# Side-chain changes in a nanobody against a DUF1033 protein

The starting design was a 115-residue nanobody (VHH) modelled against a DUF1033 domain-containing protein from Granulicatella balaenopterae.

Target sequence: MFQVKVMRGYSEPWWFFEDWQEDVINSQSYQGLATAKIAFNQLKEEYKVQFDHMKAKNNYCIAFWNDNDIEFCEECDDDVQIFTGILIVDQNNQLVIEKEVGEKSVKES

Starting design: EVQLVESGGGLVQAGESLRLSCAASGSGFSIYMMGWYRQPPGKQREGVAAITSGGRTSYAESVKGRFAISKANAKNTVYLQMNSLRPEDTAVYYCKVMSPLRNYWGQGTQVTVSS

Predicted starting complex, target first:
């Protein structure tokens, strides 16, 4: 069981703050990883057209944003950039990563 | 451009504490996130802790409960309180400051934990 999630918030989707699921605005479930990848890639291509900028953490965790998508953040006491993120997670809400040789599961960038 | 000033590293015994600080300064930048990364001897750089401008925090599993990240209000300053230090925490620690289009890295500060 895999889920393709769309997130919207004040940071990229790969930080996994304790309350990260509050940023999820859409989630679709798939029985197999292959079907989840197809759905993810379709969404990725749609968003590449829709957004000014794209930054990927890995194959299945990507952030998108428009320069003018700015919102006042009460907690920040400032205007902040809105990011839209897409990702695939497994049934334990763990990020799906296509492994390369020697890859570690630690937070980066 | 953004300038980063890191401090607080050093040599300590296992079980002791250190506090790192990093201050970001400059004009024309918007920071949404600050954090700490470390590079242990002979290994790749890895994330340690991050904090958003709104105060949300994220930690690597290996440091949860021992390290605490925080920020000061006025100066784009981030702190890393490192408690219960272990020899495996030995690394060069780097401050990272993030804006939407560009990230900035500190020059690094050495932390050495002897047993």
């Amino acid at each position: 069981m895999f889920q393709v999630k769309v997130m919207r918030g004040y940071s990229e989707p790969w930080w996994f703050f304790e309350d990260w699921q509050e940023d999820v605005i859409n989630s679709q479930s798939y029985q197999g990883l292959a079907t989840a990848k197809i759905a993810f890639n379709q969404l990725k291509e749609e968003y590449k057209v829709q957004f000014d900028h794209m930054k990927a953490k890995n194959n299945y965790c990507i952030a998108f944003w428009n320069d003018n998508d700015i919102e006042f953040c009460e907690e920040c006491d400032d205007d902040v950039q809105i990011f839209t993120g897409i990702l695939i997670v497994d049934q334990n809400n763990q990020l799906v990563i296509e492994k390369e040789v020697g890859e570690k599961s630690v937070k980066e960038s | 451009e953004v300038q980063l000033v890191e401090s607080g590293g050093g040599l300590v015994q296992a079980g002791e504490s250190l506090r790192l600080s990093c201050a970001a300064s400059g004009s024309g930048f918007s920071i949404y996130m600050m954090g700490w990364y470390r590079q242990p001897p002979g290994k790749q750089r890895e994330g340690v802790a991050a904090i958003t401008s709104g105060g949300r925090t994220s930690y690597a599993e290996s440091v949860k409960g021992r390290f605490a990240i925080s920020k000061a209000n006025a100066k784009n300053t981030v702190y890393l309180q490192m408690n219960s230090l272990r020899p495996e925490d030995t690394a060069v620690y780097y401050c990272k400051v993030m804006s939407p289009l560009r990230n900035y890295w500190g020059q690094g500060t050495q932390v050495t934990v002897s047993s």

Numbering runs sequentially along each chain, and residues are the binder's unless assigned to the target. The structures and binding effects described here were computed, not measured.

Met33, Ala50, Thr52, Arg56, Ser58 and Met98 gathered around target Trp15 and Phe17, and Arg56 formed salt bridges with target Asp19 and Asp23. Tyr32 lay against target Ser11, Glu12 and Phe83, while Pro100 and Leu101 of CDR3 covered strand residues around target Trp65. Each round was compared with the parent, the best design up to that point.

## Round 1: Thr57Leu/Ser58Lys

In silico, Thr57Leu/Ser58Lys lowered affinity for the target. In CDR2, Thr57 had only grazed target Phe17, whereas Ser58 had rested on it and hydrogen-bonded to the target Trp15 backbone. The variant could not be placed reliably. A long lysine may have been unable to replace that short-range bond, although neither change was tested alone.

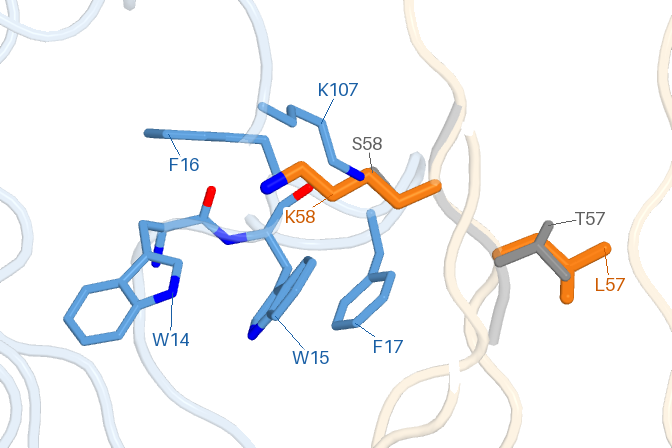
Thr57Leu/Ser58Lys laid onto the parent's pose near target Trp15 and Phe17, with old side chains gray, new ones orange and target residues blue. These views use one predicted model apiece and draw its polar contacts as dashes; the text follows the consensus of the predictions, so the two can differ.

## Round 2: Ala50Leu/Leu101Asn

Ala50Leu/Leu101Asn was expected to make binding neither stronger nor weaker. Leu50 kept alanine's contact with target Trp15, but the polar Asn101 only brushed target His53 and Trp65, where leucine had packed. Ser58 lost its backbone hydrogen bond, and Arg56 gained packing on target Asp19. Gains and losses may have cancelled, and the parent was retained.

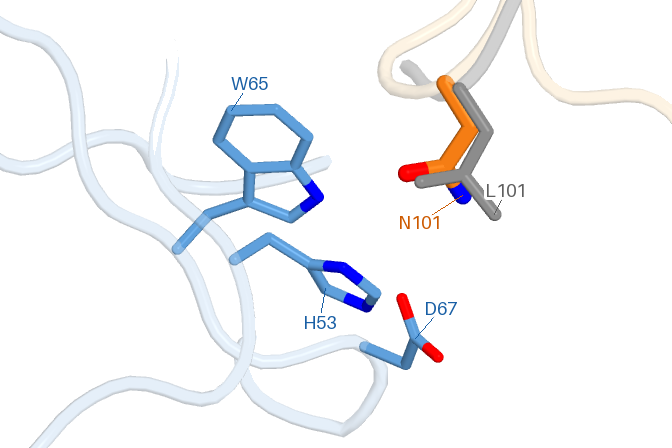
Leu101Asn beside target His53, Trp65 and Asp67.

## Round 3: Thr52Ser

Set against the parent, Thr52Ser was predicted to bind better, and it was carried forward. Removing the methyl group reduced this CDR2 residue's packing on target Phe17 to a light touch, and framework Tyr37 lost its hydrogen bond to the target Ser109 backbone. These losses did not explain the gain.

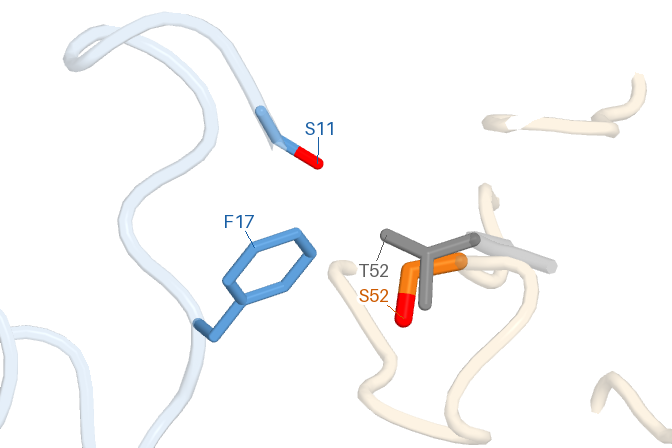
Thr52Ser beside target Ser11 and Phe17.

## Round 4: Ser30Leu/Ala50Ser/Ser58Glu

After Ser30Leu/Ala50Ser/Ser58Glu, the modelled binder held the target far more loosely than the parent did. No dependable pose emerged. Ser30 had skirted target Asp78 and Asp79, Ala50 had met target Trp15, and Ser58 had bonded to that tryptophan's backbone. Glutamate cannot donate such a side-chain bond to a carbonyl, one possible cause among the three changes.

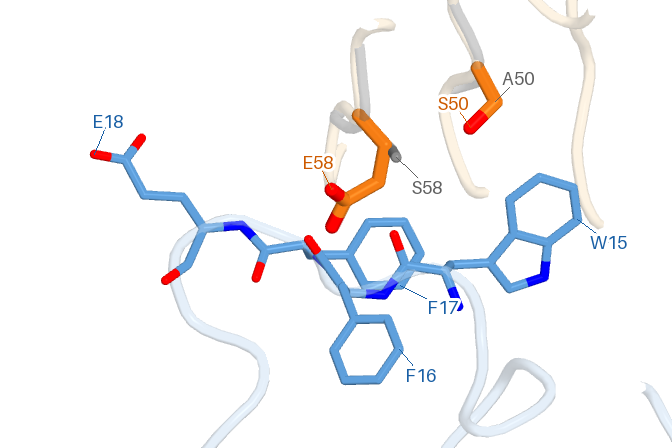
Ala50Ser and Ser58Glu laid onto the parent's pose near target Trp15, Phe16 and Phe17.

## Round 5: Tyr32Trp/Ala50Pro

Calculations indicated that Tyr32Trp/Ala50Pro should lower affinity. Trp32 in CDR1 kept tyrosine's contact with target Phe83 and reached target Trp65, but gave up the packing and hydrogen bond with target Glu12. Pro50 still met target Trp15. Either the lost bond or proline's backbone constraint could have been responsible.

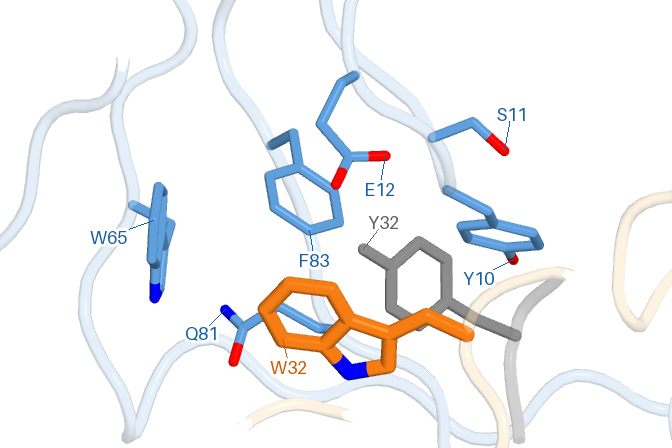
Tyr32Trp among target Glu12, Trp65 and Phe83.

## Round 6: Ser52Asp/Arg56Tyr/Met98Glu

There was reason to expect much weaker binding with Ser52Asp/Arg56Tyr/Met98Glu. Ser52 had lain near target Phe17, Arg56 had paired with target Asp19 and Asp23, and Met98 had rested on target Trp15. The variant's position was unresolved. Removing a positive charge and adding negative ones plausibly suited this acidic surface poorly, though no single change could be blamed.

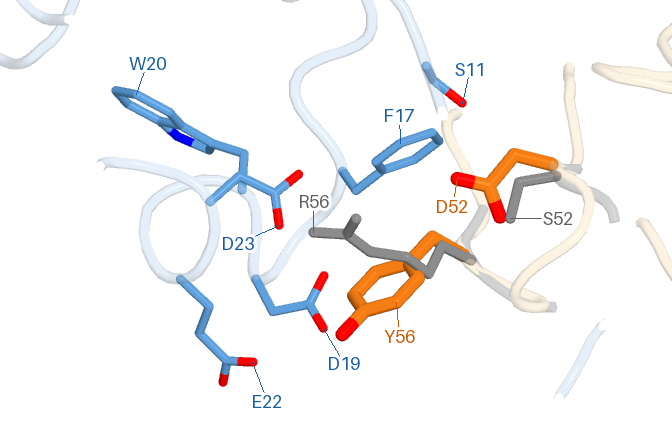
Ser52Asp and Arg56Tyr laid onto the parent's pose near target Phe17, Asp19 and Asp23.

## Round 7: Ser30Gly

Relative to the parent, Ser30Gly was computed to be far worse. Ser30 had made only glancing contact with target Asp78 and Asp79, yet the variant had no trustworthy pose. So small a contact did not account for the effect, and glycine may instead have made CDR1 too flexible.

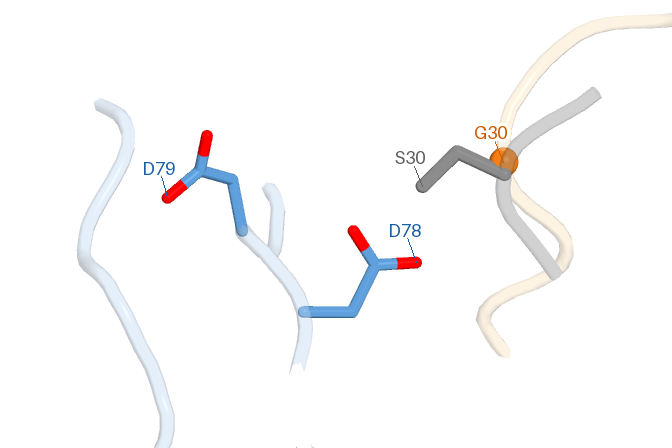
Ser30Gly near target Asp78 and Asp79.

## Round 8: Met33Trp

With Met33Trp, the binder's predicted hold on the target was far looser than the parent's. Met33 in CDR1 had fitted against target Trp15 and Phe17, and the variant found no convincing arrangement. A rigid indole was probably too bulky for a space that flexible methionine could occupy.

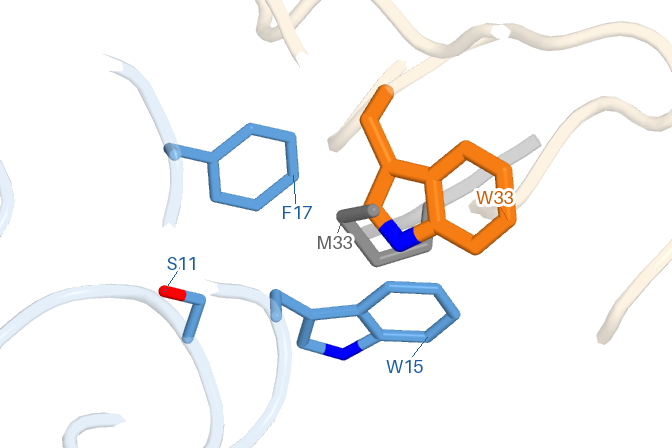
Met33Trp beside target Trp15 and Phe17.

## Round 9: Met33Arg/Ser52Tyr

In silico, Met33Arg/Ser52Tyr sharply reduced affinity. Both original residues had bordered target Phe17, with Met33 also against target Trp15, and the new complex could not be modelled with confidence. Both replacements were larger, and one was charged, which suggested crowding around the target's aromatic rings.

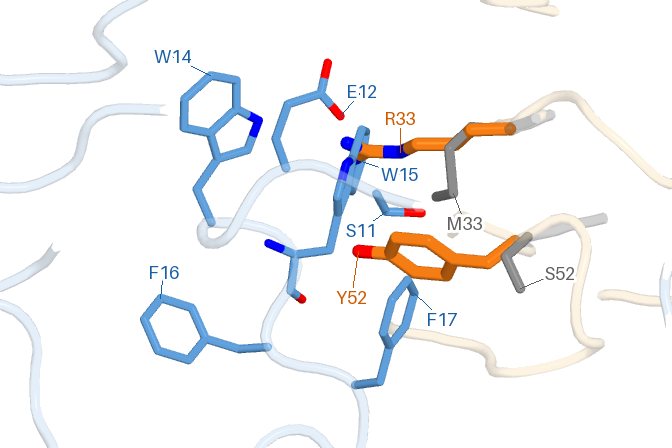
Met33Arg/Ser52Tyr laid onto the parent's pose near target Ser11, Trp15 and Phe17.

## Round 10: Ile31Pro/Met98Glu

Ile31Pro/Met98Glu was expected to strengthen binding, and the variant became the parent. Position 31 had no stable target contact before or after, but neighbouring Ser30 gained a hydrogen bond to target Asp78, perhaps because proline reshaped CDR1. Glu98 kept methionine's packing on target Trp15 despite approaching the like charge of target Glu12. Glutamate was therefore acceptable here, which pointed to the other changes in round 6.

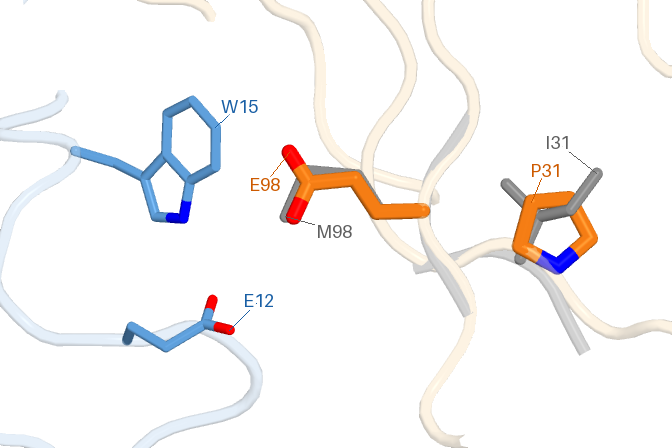
Ile31Pro/Met98Glu with target Glu12 and Trp15.

## Round 11: Met33Ala/Ser58Asn/Pro100Gly

Compared with the parent, Met33Ala/Ser58Asn/Pro100Gly gave better predicted binding and was adopted. Ala33 still met target Trp15 and Phe17. Asn58 preserved serine's bond to the target Trp15 backbone and extended its packing to target Phe16. Pro100 had by then no lasting contact, whereas the Gly100 backbone bonded to target Lys55.

The pose shifted: Arg56 and Thr57 gained hydrogen bonds to the target Glu18 backbone, while Tyr32 lost target Glu12 and Ser30 lost its bond to target Asp78. Smaller residues at 33 and 100 may have permitted this reseating, but the changes were not separated.

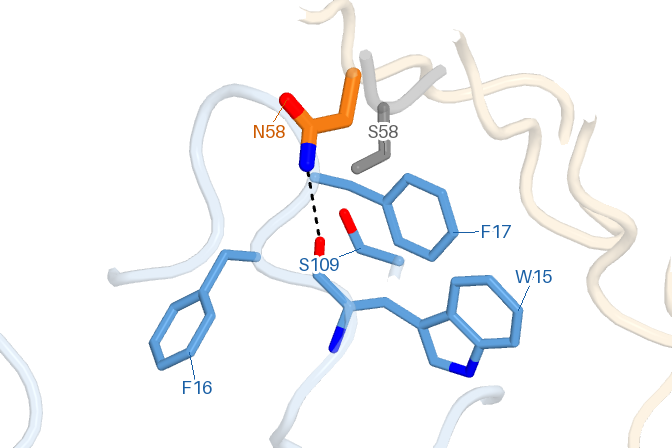
Ser58Asn beside target Trp15, Phe16 and Phe17.

## Round 12: Ala33Leu/Asn103Gln

After Ala33Leu/Asn103Gln, the binder was predicted to grip far more loosely than the parent. Ala33 had sat against target Trp15 and Phe17, and Asn103 in CDR3 had hydrogen-bonded to target Lys55. No reliable pose remained. Branched leucine may have fitted poorly where alanine and unbranched methionine had been accommodated, though Gln103 could also have contributed.

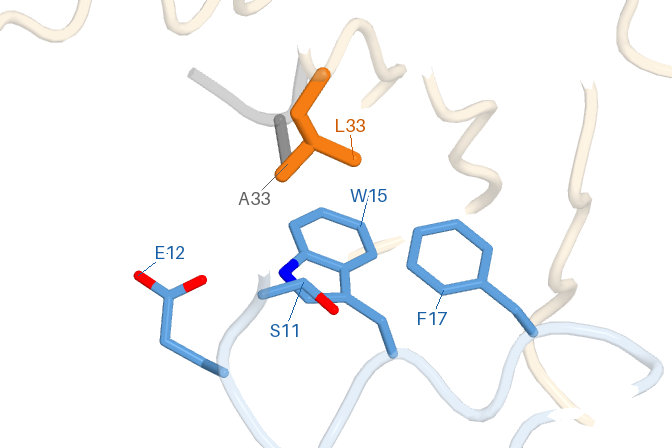
Ala33Leu beside target Trp15 and Phe17.

## Round 13: Ala50Leu/Gly100Leu

Modelling indicated that Ala50Leu/Gly100Leu should greatly lower affinity. Ala50 had packed against target Trp15 and Phe17, the Gly100 backbone had bonded to target Lys55, and the variant's placement was uncertain. Leu50 had been tolerated in round 2, so crowding by Leu100 seemed likelier, although the pose had since moved.

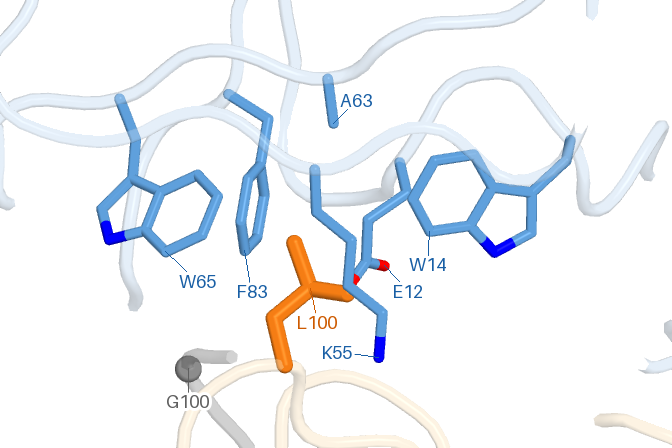
Gly100Leu among target Glu12, Lys55, Trp65 and Phe83.

## Round 14: Lys96Arg

There was reason to expect that Lys96Arg weakened binding. Lys96, at the base of CDR3, had lain near the like-charged target Lys57, whereas Arg96 made no persistent contact. Asn103 also lost its hydrogen bond to target Lys55, a loss that may have outweighed any relief of repulsion.

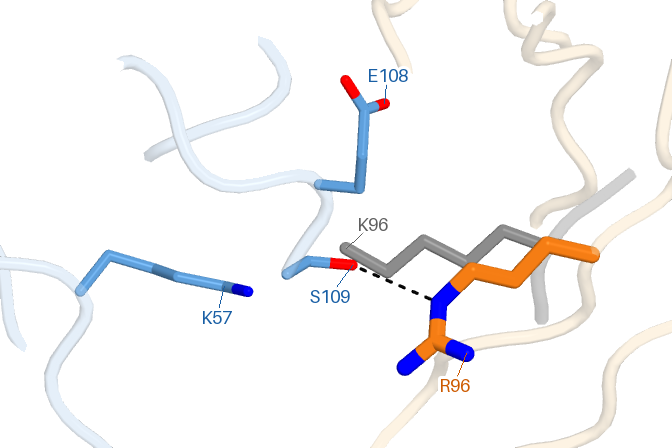
Lys96Arg near target Lys57, Glu108 and Ser109.

## Round 15: Thr57Gly/Asn103Asp

Against the parent, Thr57Gly/Asn103Asp was computed to bind worse. Gly57 retained the main-chain hydrogen bond with target Glu18, and Asp103 turned asparagine's hydrogen bond with target Lys55 into a salt bridge. The contacts did not explain the decline, which might have reflected a looser CDR2 or the cost of desolvating aspartate.

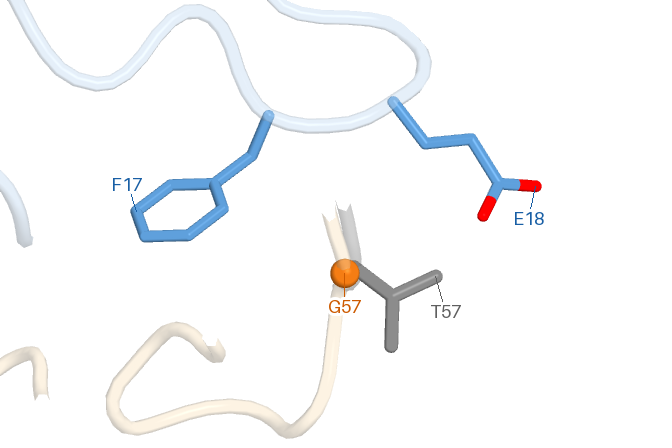
Thr57Gly beside target Phe17 and Glu18.

## Round 16: Pro31Thr/Ser53Pro

With Pro31Thr/Ser53Pro, the modelled binder held the target far more tightly than the parent did, and both changes were kept. Thr31 maintained the packing that Pro31 had acquired on target Cys76, Asp78 and Val80. Pro53 in CDR2 packed against target Tyr10, which serine had only skimmed. Ser30 gained packing and a hydrogen bond to the backbone at target Cys76, while Ala33 lost target Phe17 and Asn103 its bond to target Lys55. Proline's nonpolar ring and a less constrained CDR1 may both have helped.

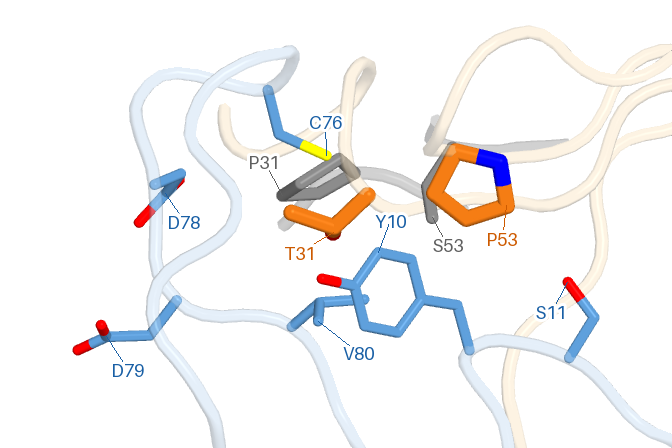
Pro31Thr/Ser53Pro with target Tyr10, Cys76, Asp78 and Val80.

## Round 17: Met34Val/Gly100Ala/Asn103Asp

In silico, Met34Val/Gly100Ala/Asn103Asp reduced affinity. Position 34 remained marginal to target Trp15, and Asp103 lost asparagine's faint contact with target Lys55. Ala100 added packing on target Trp65 and Phe83 and kept the backbone bond to target Lys55, but lost the one to target Glu12. Glu98 switched its salt bridge from target Lys55 to target Lys57. Even a methyl group may have displaced CDR3, although this was not tested alone.

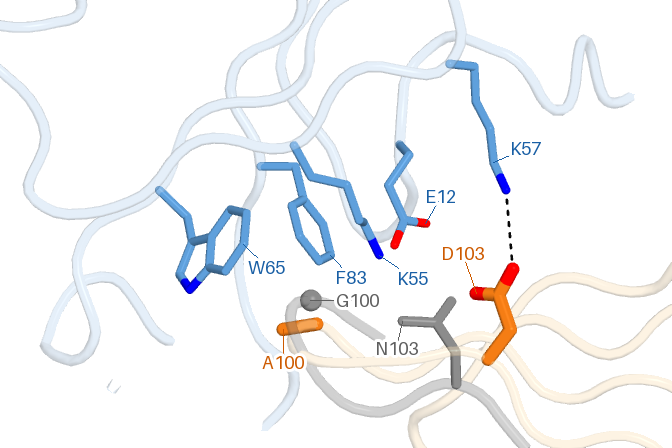
Gly100Ala and Asn103Asp near target Glu12, Lys55, Trp65 and Phe83.

## Round 18: Ile51Phe/Ser99Leu

Ile51Phe/Ser99Leu was expected to make binding much weaker. Phe51 in CDR2, like isoleucine, hardly reached target Phe17. Leu99 in CDR3 lost serine's light contacts with target Glu12, Gln81 and Phe83, and Thr31 left target Cys76. The added bulk bought no packing, but these modest losses did not fully explain so large a decline.

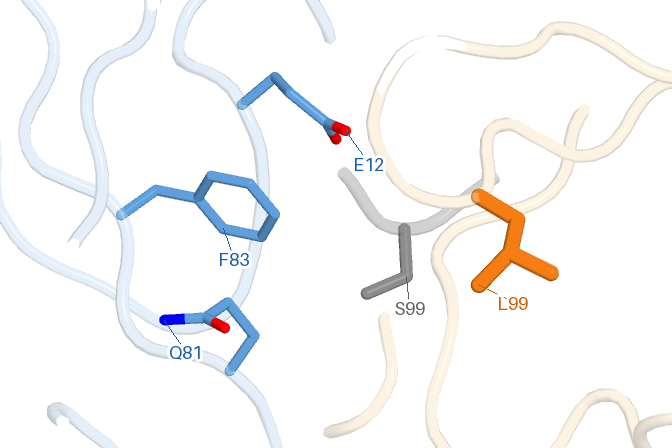
Ser99Leu near target Glu12, Gln81 and Phe83.

## The final design and what the predictions favored

The best design came from round 16 and carried Ile31Thr/Met33Ala/Thr52Ser/Ser53Pro/Ser58Asn/Met98Glu/Pro100Gly. It was predicted to bind far better than the starting design, with a confidently modelled interface.

Final design: EVQLVESGGGLVQAGESLRLSCAASGSGFSTYAMGWYRQPPGKQREGVAAISPGGRTNYAESVKGRFAISKANAKNTVYLQMNSLRPEDTAVYYCKVESGLRNYWGQGTQVTVSS

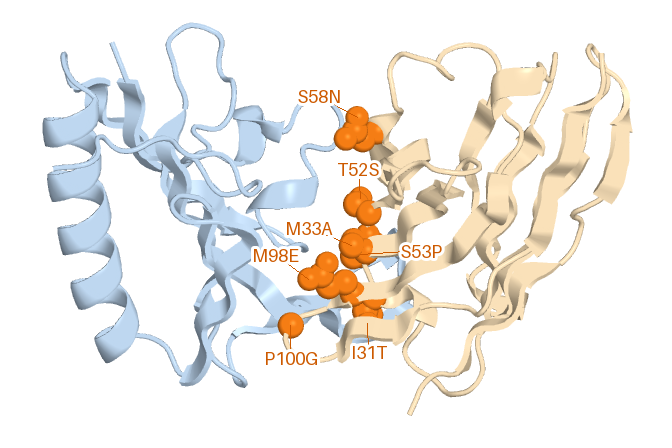
The final complex, with the target pale blue, the binder pale orange and side chains that differ from the start as orange spheres.

The predictions favored compact residues around target Trp15 and Phe17, namely Ala33, Ala50 and Ser52. Beside them, Asn58 supplied hydrogen bonds to the backbone of target Trp15 and Phe16, Thr57 bonded to target Glu18, and positively charged Arg56 paired with target Asp23. On one flank, the small polar Ser30 and Thr31 met the target patch from Cys76 to Val80, and Pro53 covered target Tyr10. On the other, Glu98 combined packing on target Trp14 and Trp15 with a salt bridge to target Lys55, Gly100 offered its backbone to target Glu12 and Lys55, and Leu101 covered target Trp65.

The clearest changes to avoid, each tested alone, were tryptophan at 33, glycine at 30 and arginine at 96. Evidence from combined changes also argued against long charged residues at 58, loss of Arg56, aspartate at 103 and added bulk at 52, 99 or 100. Overall, the predictions favored a close fit with backbone hydrogen bonds over larger hydrophobic side chains.